An arginine, set between a serine and a run of three aromatic residues, marks the site on this HEPN domain-containing protein where a 65-residue minibinder is modelled. Every structure and every shift in binding described here comes from computation, and none has been checked by experiment.

Target sequence: MREEILLYLDRAKKFRRNAEFNFRNNDYDLAMFHIEMAMQLLIKAKLLHLKGYFEKTYSLRKLLSELEDVEGVNDFMKKYRVVLRNLERAYITSRYYFEEFFEDEVEEAFKALSELEEILWRE

Starting binder: MKWSKKEVEERIKPIYSKFKGKNPKAQHAYQSALDILYFYSDPDGFVSDDDAFFIYNLLKRYAER

Computed backbone of the complex, before any changes:
Amino acid sequence: MREEILLYLDRAKKFRRNAEFNFRNNDYDLAMFHIEMAMQLLIKAKLLHLKGYFEKTYSLRKLLSELEDVEGVNDFMKKYRVVLRNLERAYITSRYYFEEFFEDEVEEAFKALSELEEILWRE
Amino acid sequence: MKWSKKEVEERIKPIYSKFKGKNPKAQHAYQSALDILYFYSDPDGFVSDDDAFFIYNLLKRYAER
Repeated sequence: MREEILLYLDRAKKFRRNAEFNFRNNDYDLAMFHIEMAMQLLIKAKLLHLKGYFEKTYSLRKLLSELEDVEGVNDFMKKYRVVLRNLERAYITSRYYFEEFFEDEVEEAFKALSELEEILWRE
Repeated sequence: MKWSKKEVEERIKPIYSKFKGKNPKAQHAYQSALDILYFYSDPDGFVSDDDAFFIYNLLKRYAER
């Protein structure tokens, strides 16, 4: 496995840990931001692994559409459609202000992150 | 316009230094800002104006909570 891919996966773990710290401190907007960053890295690492490149975008749904041939990705996008939209929103709005997110939204986003890691990187 | 990693670190370090030891989140906030800086840096070690602004404001918002 290429060093770049391993670096992305390692960074995704750091952003997950940052999100967990944010969650424990009720900083749900920052937790959502860091979950989006972690998810972005998991997807970009998979694109780099399979195709050798990825689009420079923050959009999780756009990036995942480039992986629609991977088993489980289309079902994941359907299952977590609202989560993906909220994560993308958190990525944008955290640059400017604190948007209100709720505990259960962050919990569902962590679940989505874990499920996507299994879909893309299980083995 | 681009910023070097050094320029961004110089911009955020005074914020961290002001709250170090006074805000229990300050160390984590600083480390989070560095993680983001490395994520957004291009291969030559530069970041865009937007990303530099984001990193600065993120740490500032942590420090003000």

That arginine is the target's Arg95. The starting binder faces the site with its second and third helices, and each design makes replacements in the best design so far.

## Positions 39 and 65

What do F39Y and R65K do together? Predicted affinity falls sharply. In helix 2, the binder's Phe39 rests on target Phe15, Met37 and Leu41, while its loop residue Arg65 pairs with target Asp27 and Asp29. A hydroxyl may suit that greasy patch poorly, but the variant cannot be placed reliably, so the cause stays open.

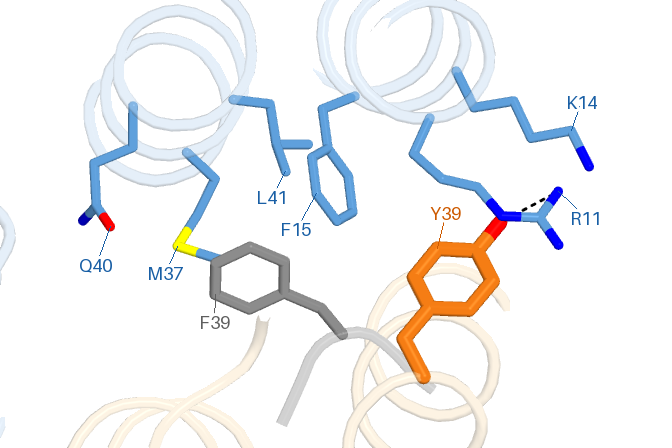
F39Y near target Phe15, Met37 and Leu41, with the old side chain gray, the new one orange and target residues blue. In every panel, a dashed line is a polar contact in that particular model; the text follows the consensus of the predictions, so the two can differ.

## Positions 28 and 39

How does H28W fare with F39V? Computed binding goes far down. The binder's His28, in helix 2, hydrogen-bonds to target Asn18 and touches Phe21. Tryptophan is bulkier there, and valine offers less surface than Phe39, but no dependable model shows which matters.

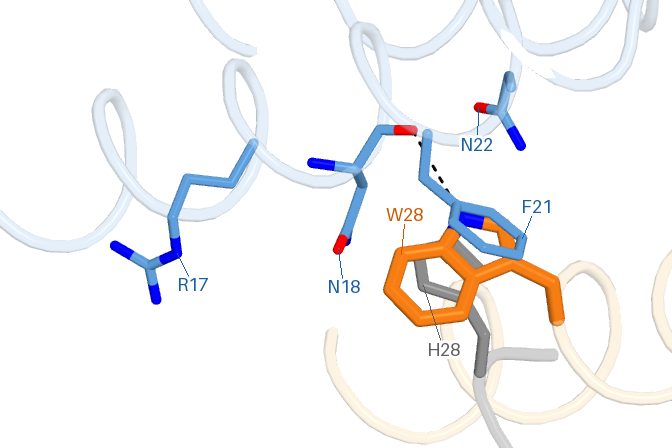
H28W beside target Asn18 and Phe21.

## Positions 35 and 61

What follows from D35E and R61P? Predicted affinity is lower. The binder's Asp35 hydrogen-bonds to target Asn18, and its Arg61 to the backbone of target Ser94. Proline cannot make that bond and may distort helix 3, though the variant's placement is too uncertain to tell.

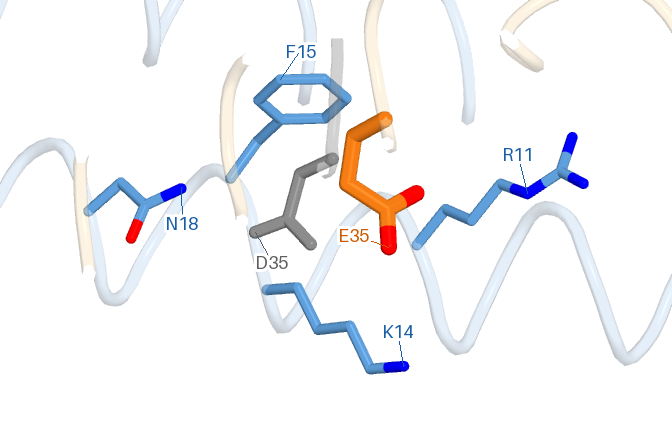
D35E near target Phe15 and Asn18.

## Positions 4 and 6

What is the effect of S4K and K6E? Predicted affinity rises, and both are carried forward. These positions, in the binder's first strand and first helix, make no lasting target contact before or after. The binder's Leu58 now leans on target Phe98, but the contacts offer no clear explanation.

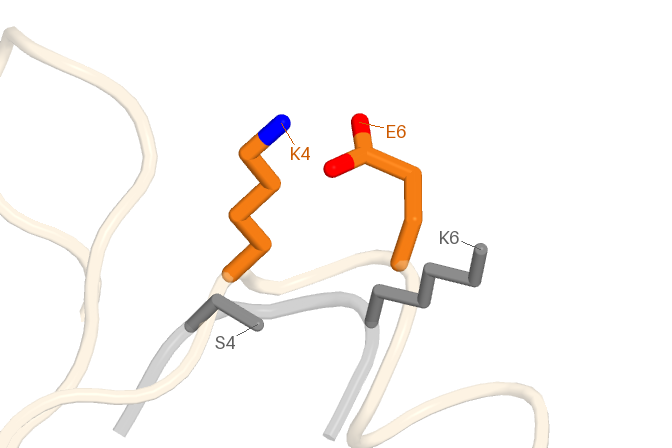
S4K and K6E, with no target residue close enough to draw.

## Positions 54, 58 and 62

How do F54Y, L58A and Y62H combine? The trio is predicted to be strongly deleterious. In helix 3, the binder's Phe54 covers target Phe33, Ser94 and Arg95, its Leu58 meets Phe98, and its Tyr62 bonds to Asn22 and touches Leu30. Reduced hydrophobic cover is a plausible cause, although no trustworthy complex emerges.

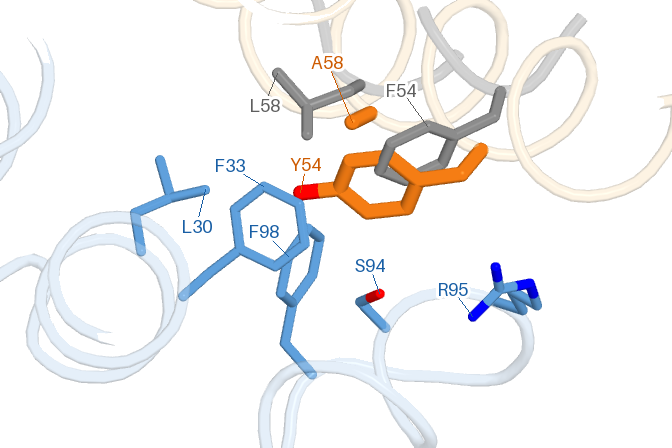
F54Y and L58A near target Phe33, Arg95 and Phe98.

## Position 38

What does Y38D do alone? Computed binding goes up, and the replacement is kept. Aspartate preserves this helix 2 position's backbone hydrogen bond to target Arg11 and adds a salt bridge to it. The charge pairing probably outweighs the loss of binder Ser32's bond to target His34 and binder Tyr40's packing on target Tyr91.

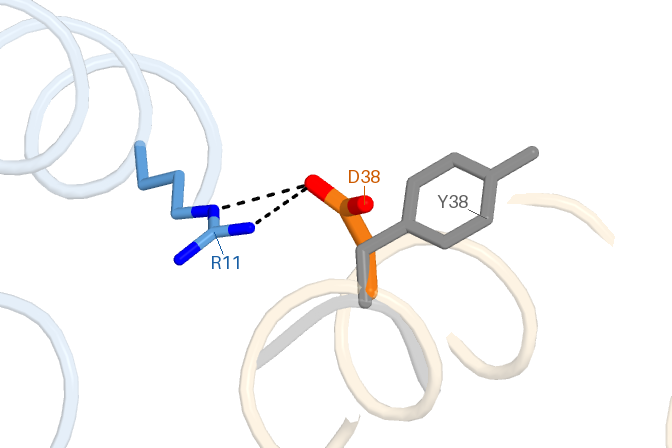
Y38D beside target Arg11.

## Position 39

And F39V by itself? It is predicted to be about neutral and is not kept. Valine still reaches target Phe15, Met37 and Leu41, so a ring seems unnecessary here. Nearby, binder Ile36 gains contact with Phe15, while binder Tyr40 loses its bond to target Arg95. In hindsight, H28W looks the likelier problem in the earlier pair.

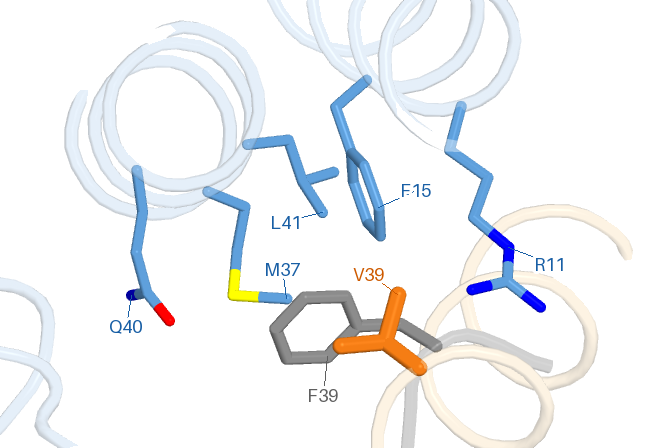
F39V against target Phe15, Met37 and Leu41.

## Positions 31 and 64

Where do Q31R and E64G lead? Predicted affinity is higher, and both join the best design so far. Neither position, in helices 2 and 3 respectively, holds a steady target contact before or after. The binder's Arg65 newly touches target Leu30, but the reason for the gain is unclear.

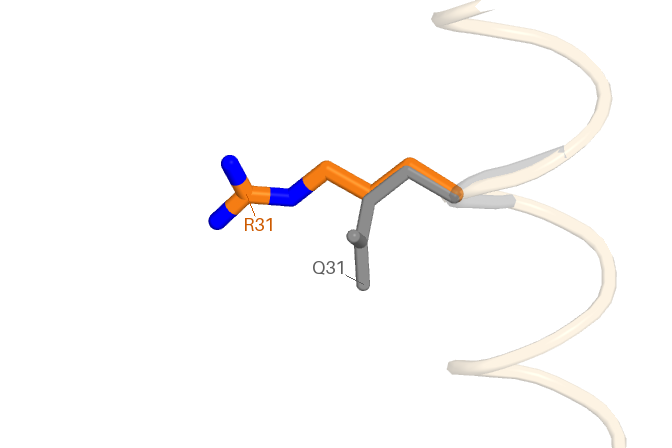
Q31R, with no target residue near enough to show.

## Positions 39, 51 and 54

What happens when F39V accompanies D51E and F54Y? Predicted affinity falls steeply. Binder Glu51 loses the salt bridge that Asp51 makes with target Arg95, and binder Tyr40's bond to Arg95 goes too, as does binder Asp38's bridge to Arg11. Binder Tyr54 keeps target Phe33 and Arg95 and bonds to Ser94. Since F39V alone is about neutral in an earlier background, suspicion falls on the two helix 3 replacements.

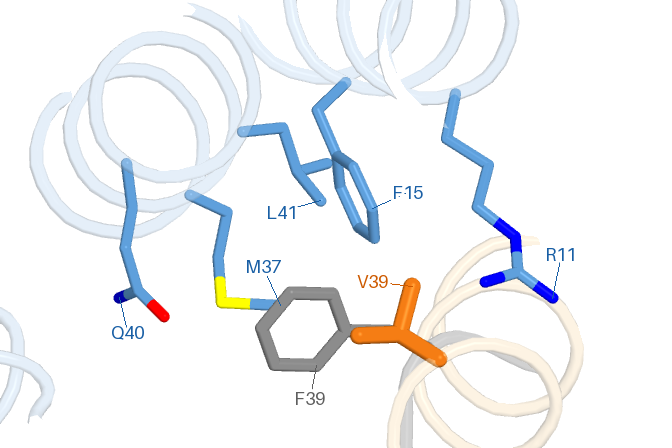
F39V near target Arg11, Phe15 and Met37.

## Position 32

How does S32L turn out? Predicted affinity is much lower. In helix 2, the binder's Ser32 only grazes target Asn18 and His34, whereas leucine presses on both. Binder His28 stops packing on Asn18, and binder Lys25 leaves target Phe21. Leucine probably crowds a narrow, polar spot.

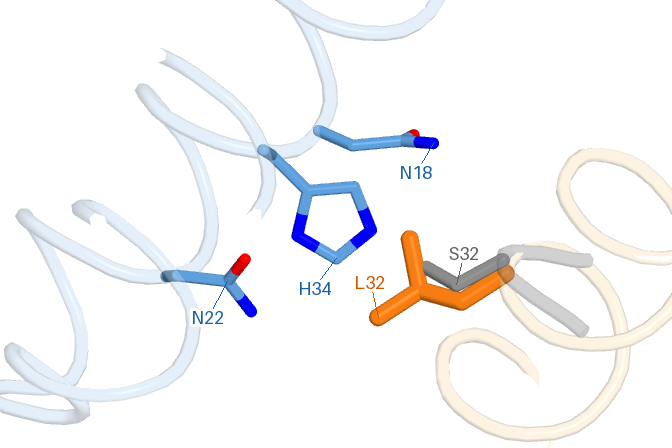
S32L beside target Asn18 and His34.

## Positions 28 and 54

What comes of H28R with F54H? Computed binding goes down sharply, and the variant finds no convincing position. Arginine removes the binder's ring from target Asn18 and Phe21, while histidine is smaller and more polar than the phenylalanine facing target Phe33. Either could be responsible.

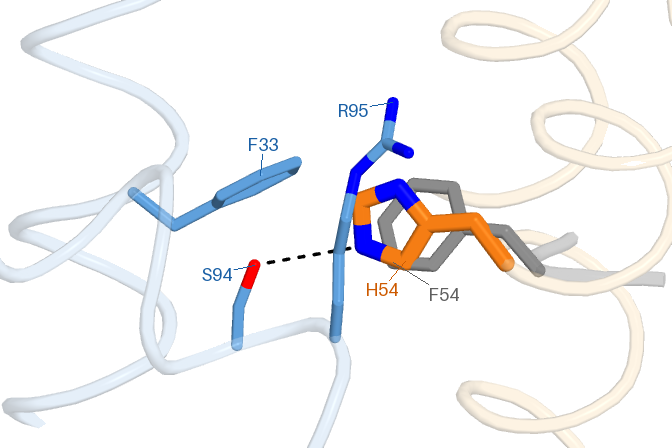
F54H near target Phe33, Ser94 and Arg95.

## Positions 36, 48 and 58

What do I36L, S48P and L58F yield? The set is predicted to be beneficial and is carried forward. Binder Leu58 merely brushes target Phe33 and Phe98, whereas Phe58 sits against both and Leu30. In helix 2, binder Leu36 adds target Phe15 to isoleucine's contact with Phe33. Binder Pro48, in strand 2, stays clear of the target, though nearby Asp50 gains a backbone bond to target Arg95. Fuller hydrophobic packing is a reasonable explanation, but no single replacement can be credited.

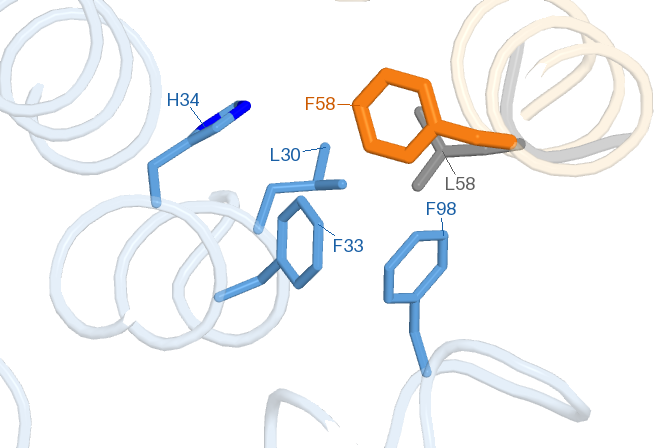
L58F among target Leu30, Phe33 and Phe98.

## Positions 32 and 62

How does S32K fare alongside Y62Q? Predicted affinity falls a long way. Lysine may crowd target Asn18 and His34, as leucine seems to, and glutamine lacks the ring that binder Tyr62 lays on target Leu30. Without a reliable placement, both ideas remain conjecture.

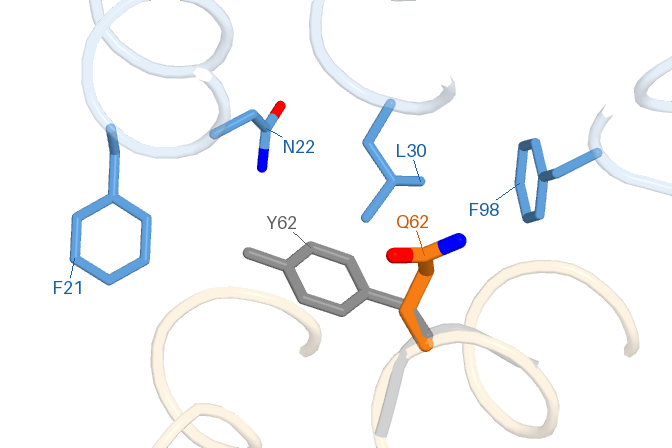
Y62Q near target Asn22 and Leu30, with the variant laid onto the earlier design's pose.

## Positions 25 and 62

What about K25Y and Y62L? Together they are predicted to be highly deleterious. In helix 2, binder Tyr25 lies against target Phe21 and Asn25 but forfeits lysine's salt bridge to Asp27. Binder Leu62 keeps target Leu30 and loses the bond to Asn22, while binder Phe58 slips off target Phe33 and Phe98. Hydrophobic contact apparently does not make up for these polar links.

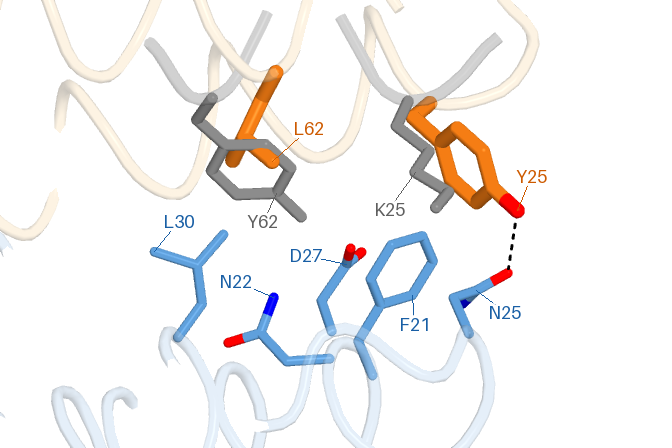
K25Y and Y62L near target Phe21, Asn22, Asp27 and Leu30.

## Positions 58 and 61

What results from F58D and R61Y? Predicted affinity is far lower. Binder Asp58 hardly reaches target Leu30 and Phe98, leaving a charge where a ring fills a hydrophobic patch. Binder Tyr61 bonds to target Asp29 but gives up arginine's bonds to the backbone of Ser94 and Tyr96. Both losses plausibly contribute.

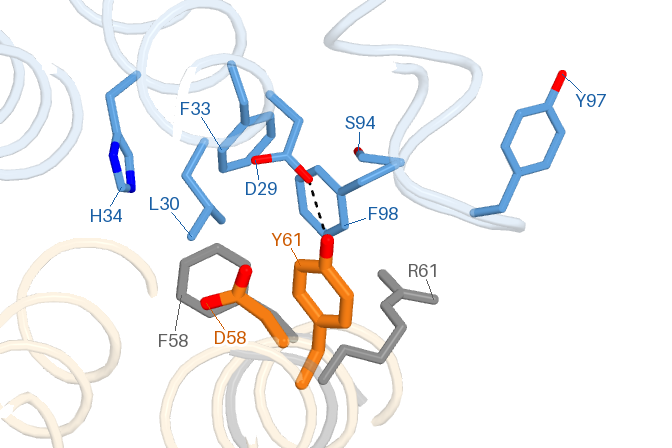
R61Y and F58D near target Asp29, Leu30, Ser94 and Phe98.

## Positions 36 and 62

How do L36T and Y62E perform? Computed binding goes down by a wide margin. Smaller and more polar than leucine, binder Thr36 only skims target Phe15 and Phe33. Binder Glu62 still meets target Leu30 but makes no bond to Asn22. Thinner packing and the missing bond may share the blame.

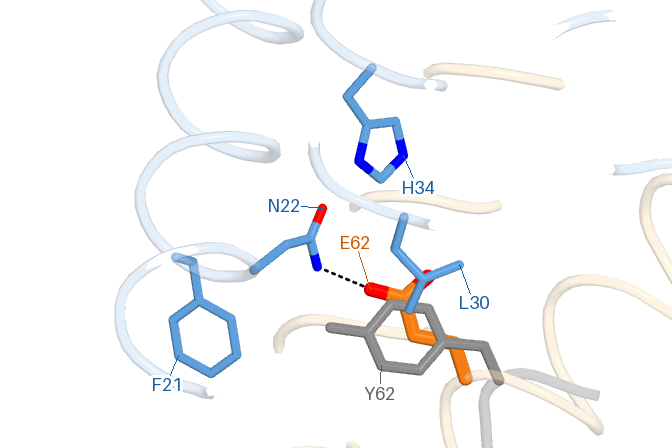
Y62E beside target Asn22 and Leu30.

## Positions 28 and 40

What does H28W do with Y40W? Predicted affinity falls markedly. Binder Trp28 retains target Phe21 but loses Asn18. At the end of helix 2, binder Trp40 rests on target Met37 and Tyr91, without tyrosine's hydrogen bonds to Tyr91 and Arg95. Larger rings seem a poor exchange for well-placed polar groups.

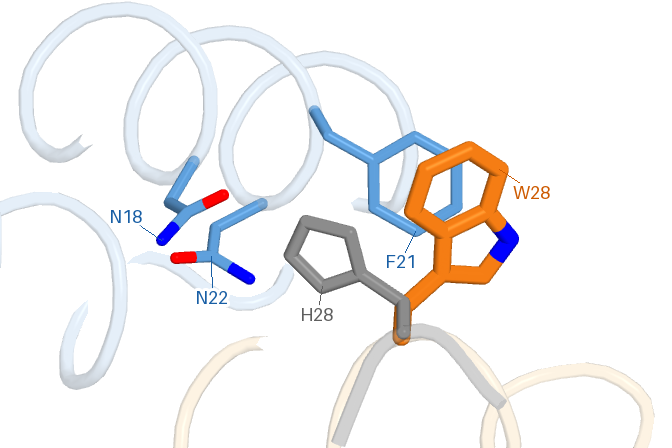
H28W near target Asn18 and Phe21.

## Positions 40 and 58

What follows from Y40M and F58Y? Predicted affinity is considerably lower. Binder Met40 touches target Phe33 but has no hydroxyl for Tyr91 and Arg95. Binder Tyr58 leaves target Phe33 and Phe98, bonding to Asn22 and lying on Leu30 and His34. Binder Lys25 also loses target Asp27, and binder His28 loses Asn18, suggesting that the whole binder shifts.

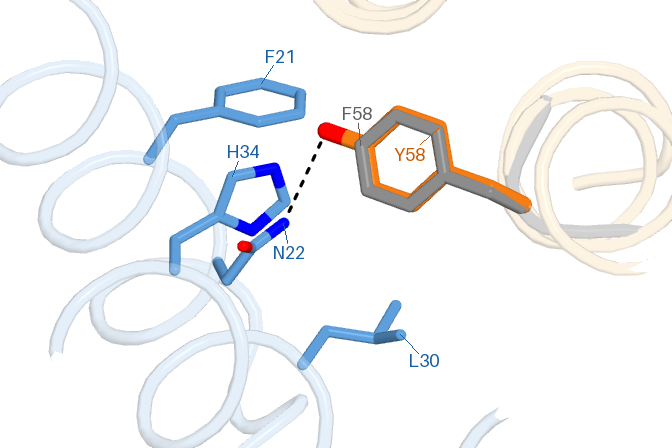
F58Y near target Asn22, Leu30 and His34, with the old binder laid onto the new pose.

## What the target wants

The best design overall carries S4K, K6E, Q31R, I36L, Y38D, S48P, L58F and E64G. Its predicted affinity is far higher than the starting binder's, and its interface is modelled with confidence.

Final binder: MKWKKEEVEERIKPIYSKFKGKNPKAQHAYRSALDLLDFYSDPDGFVPDDDAFFIYNFLKRYAGR

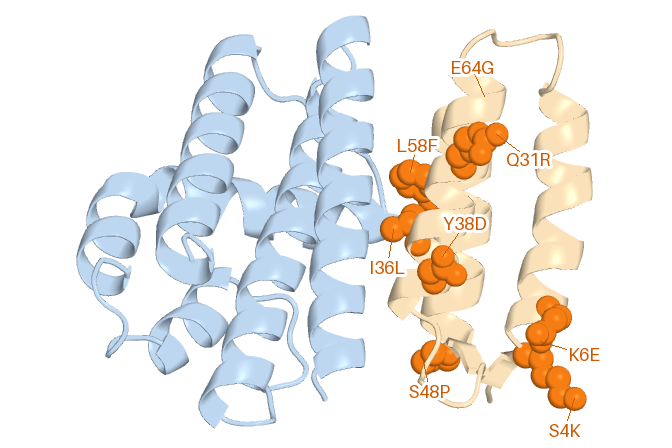
The final complex, with the target pale blue, the binder pale orange and side chains that differ from the start as orange spheres.

The predictions favor a hydrophobic center. Binder Leu36 and Phe39 cover the target's Phe15, Phe33, Met37 and Leu41, with valine tolerated at 39. Binder Phe54 sits on target Phe33 and Arg95, and binder Phe58 on Leu30, Phe33 and Phe98.

Around that center, they favor specific polar partners. Target Arg95 takes the binder's Tyr40, Asp51 and Asp50 backbone. Target Asn18 takes binder His28 and Asp35, Asn22 takes binder Tyr62, and the backbone of Ser94 and Tyr96 takes binder Arg61. Binder Lys25 and Arg65 meet the target's acidic patch at Asp27 and Asp29. Aspartate is favored at binder position 38, near target Arg11, although the final model shows only their backbone bond.

The predictions argue against bulk at binder position 32, more polar side chains at 36, 54 and 58, and giving up the hydrogen bonds at 28, 40, 61 and 62. Of these warnings, only the first rests on a replacement made alone, so the others are less certain.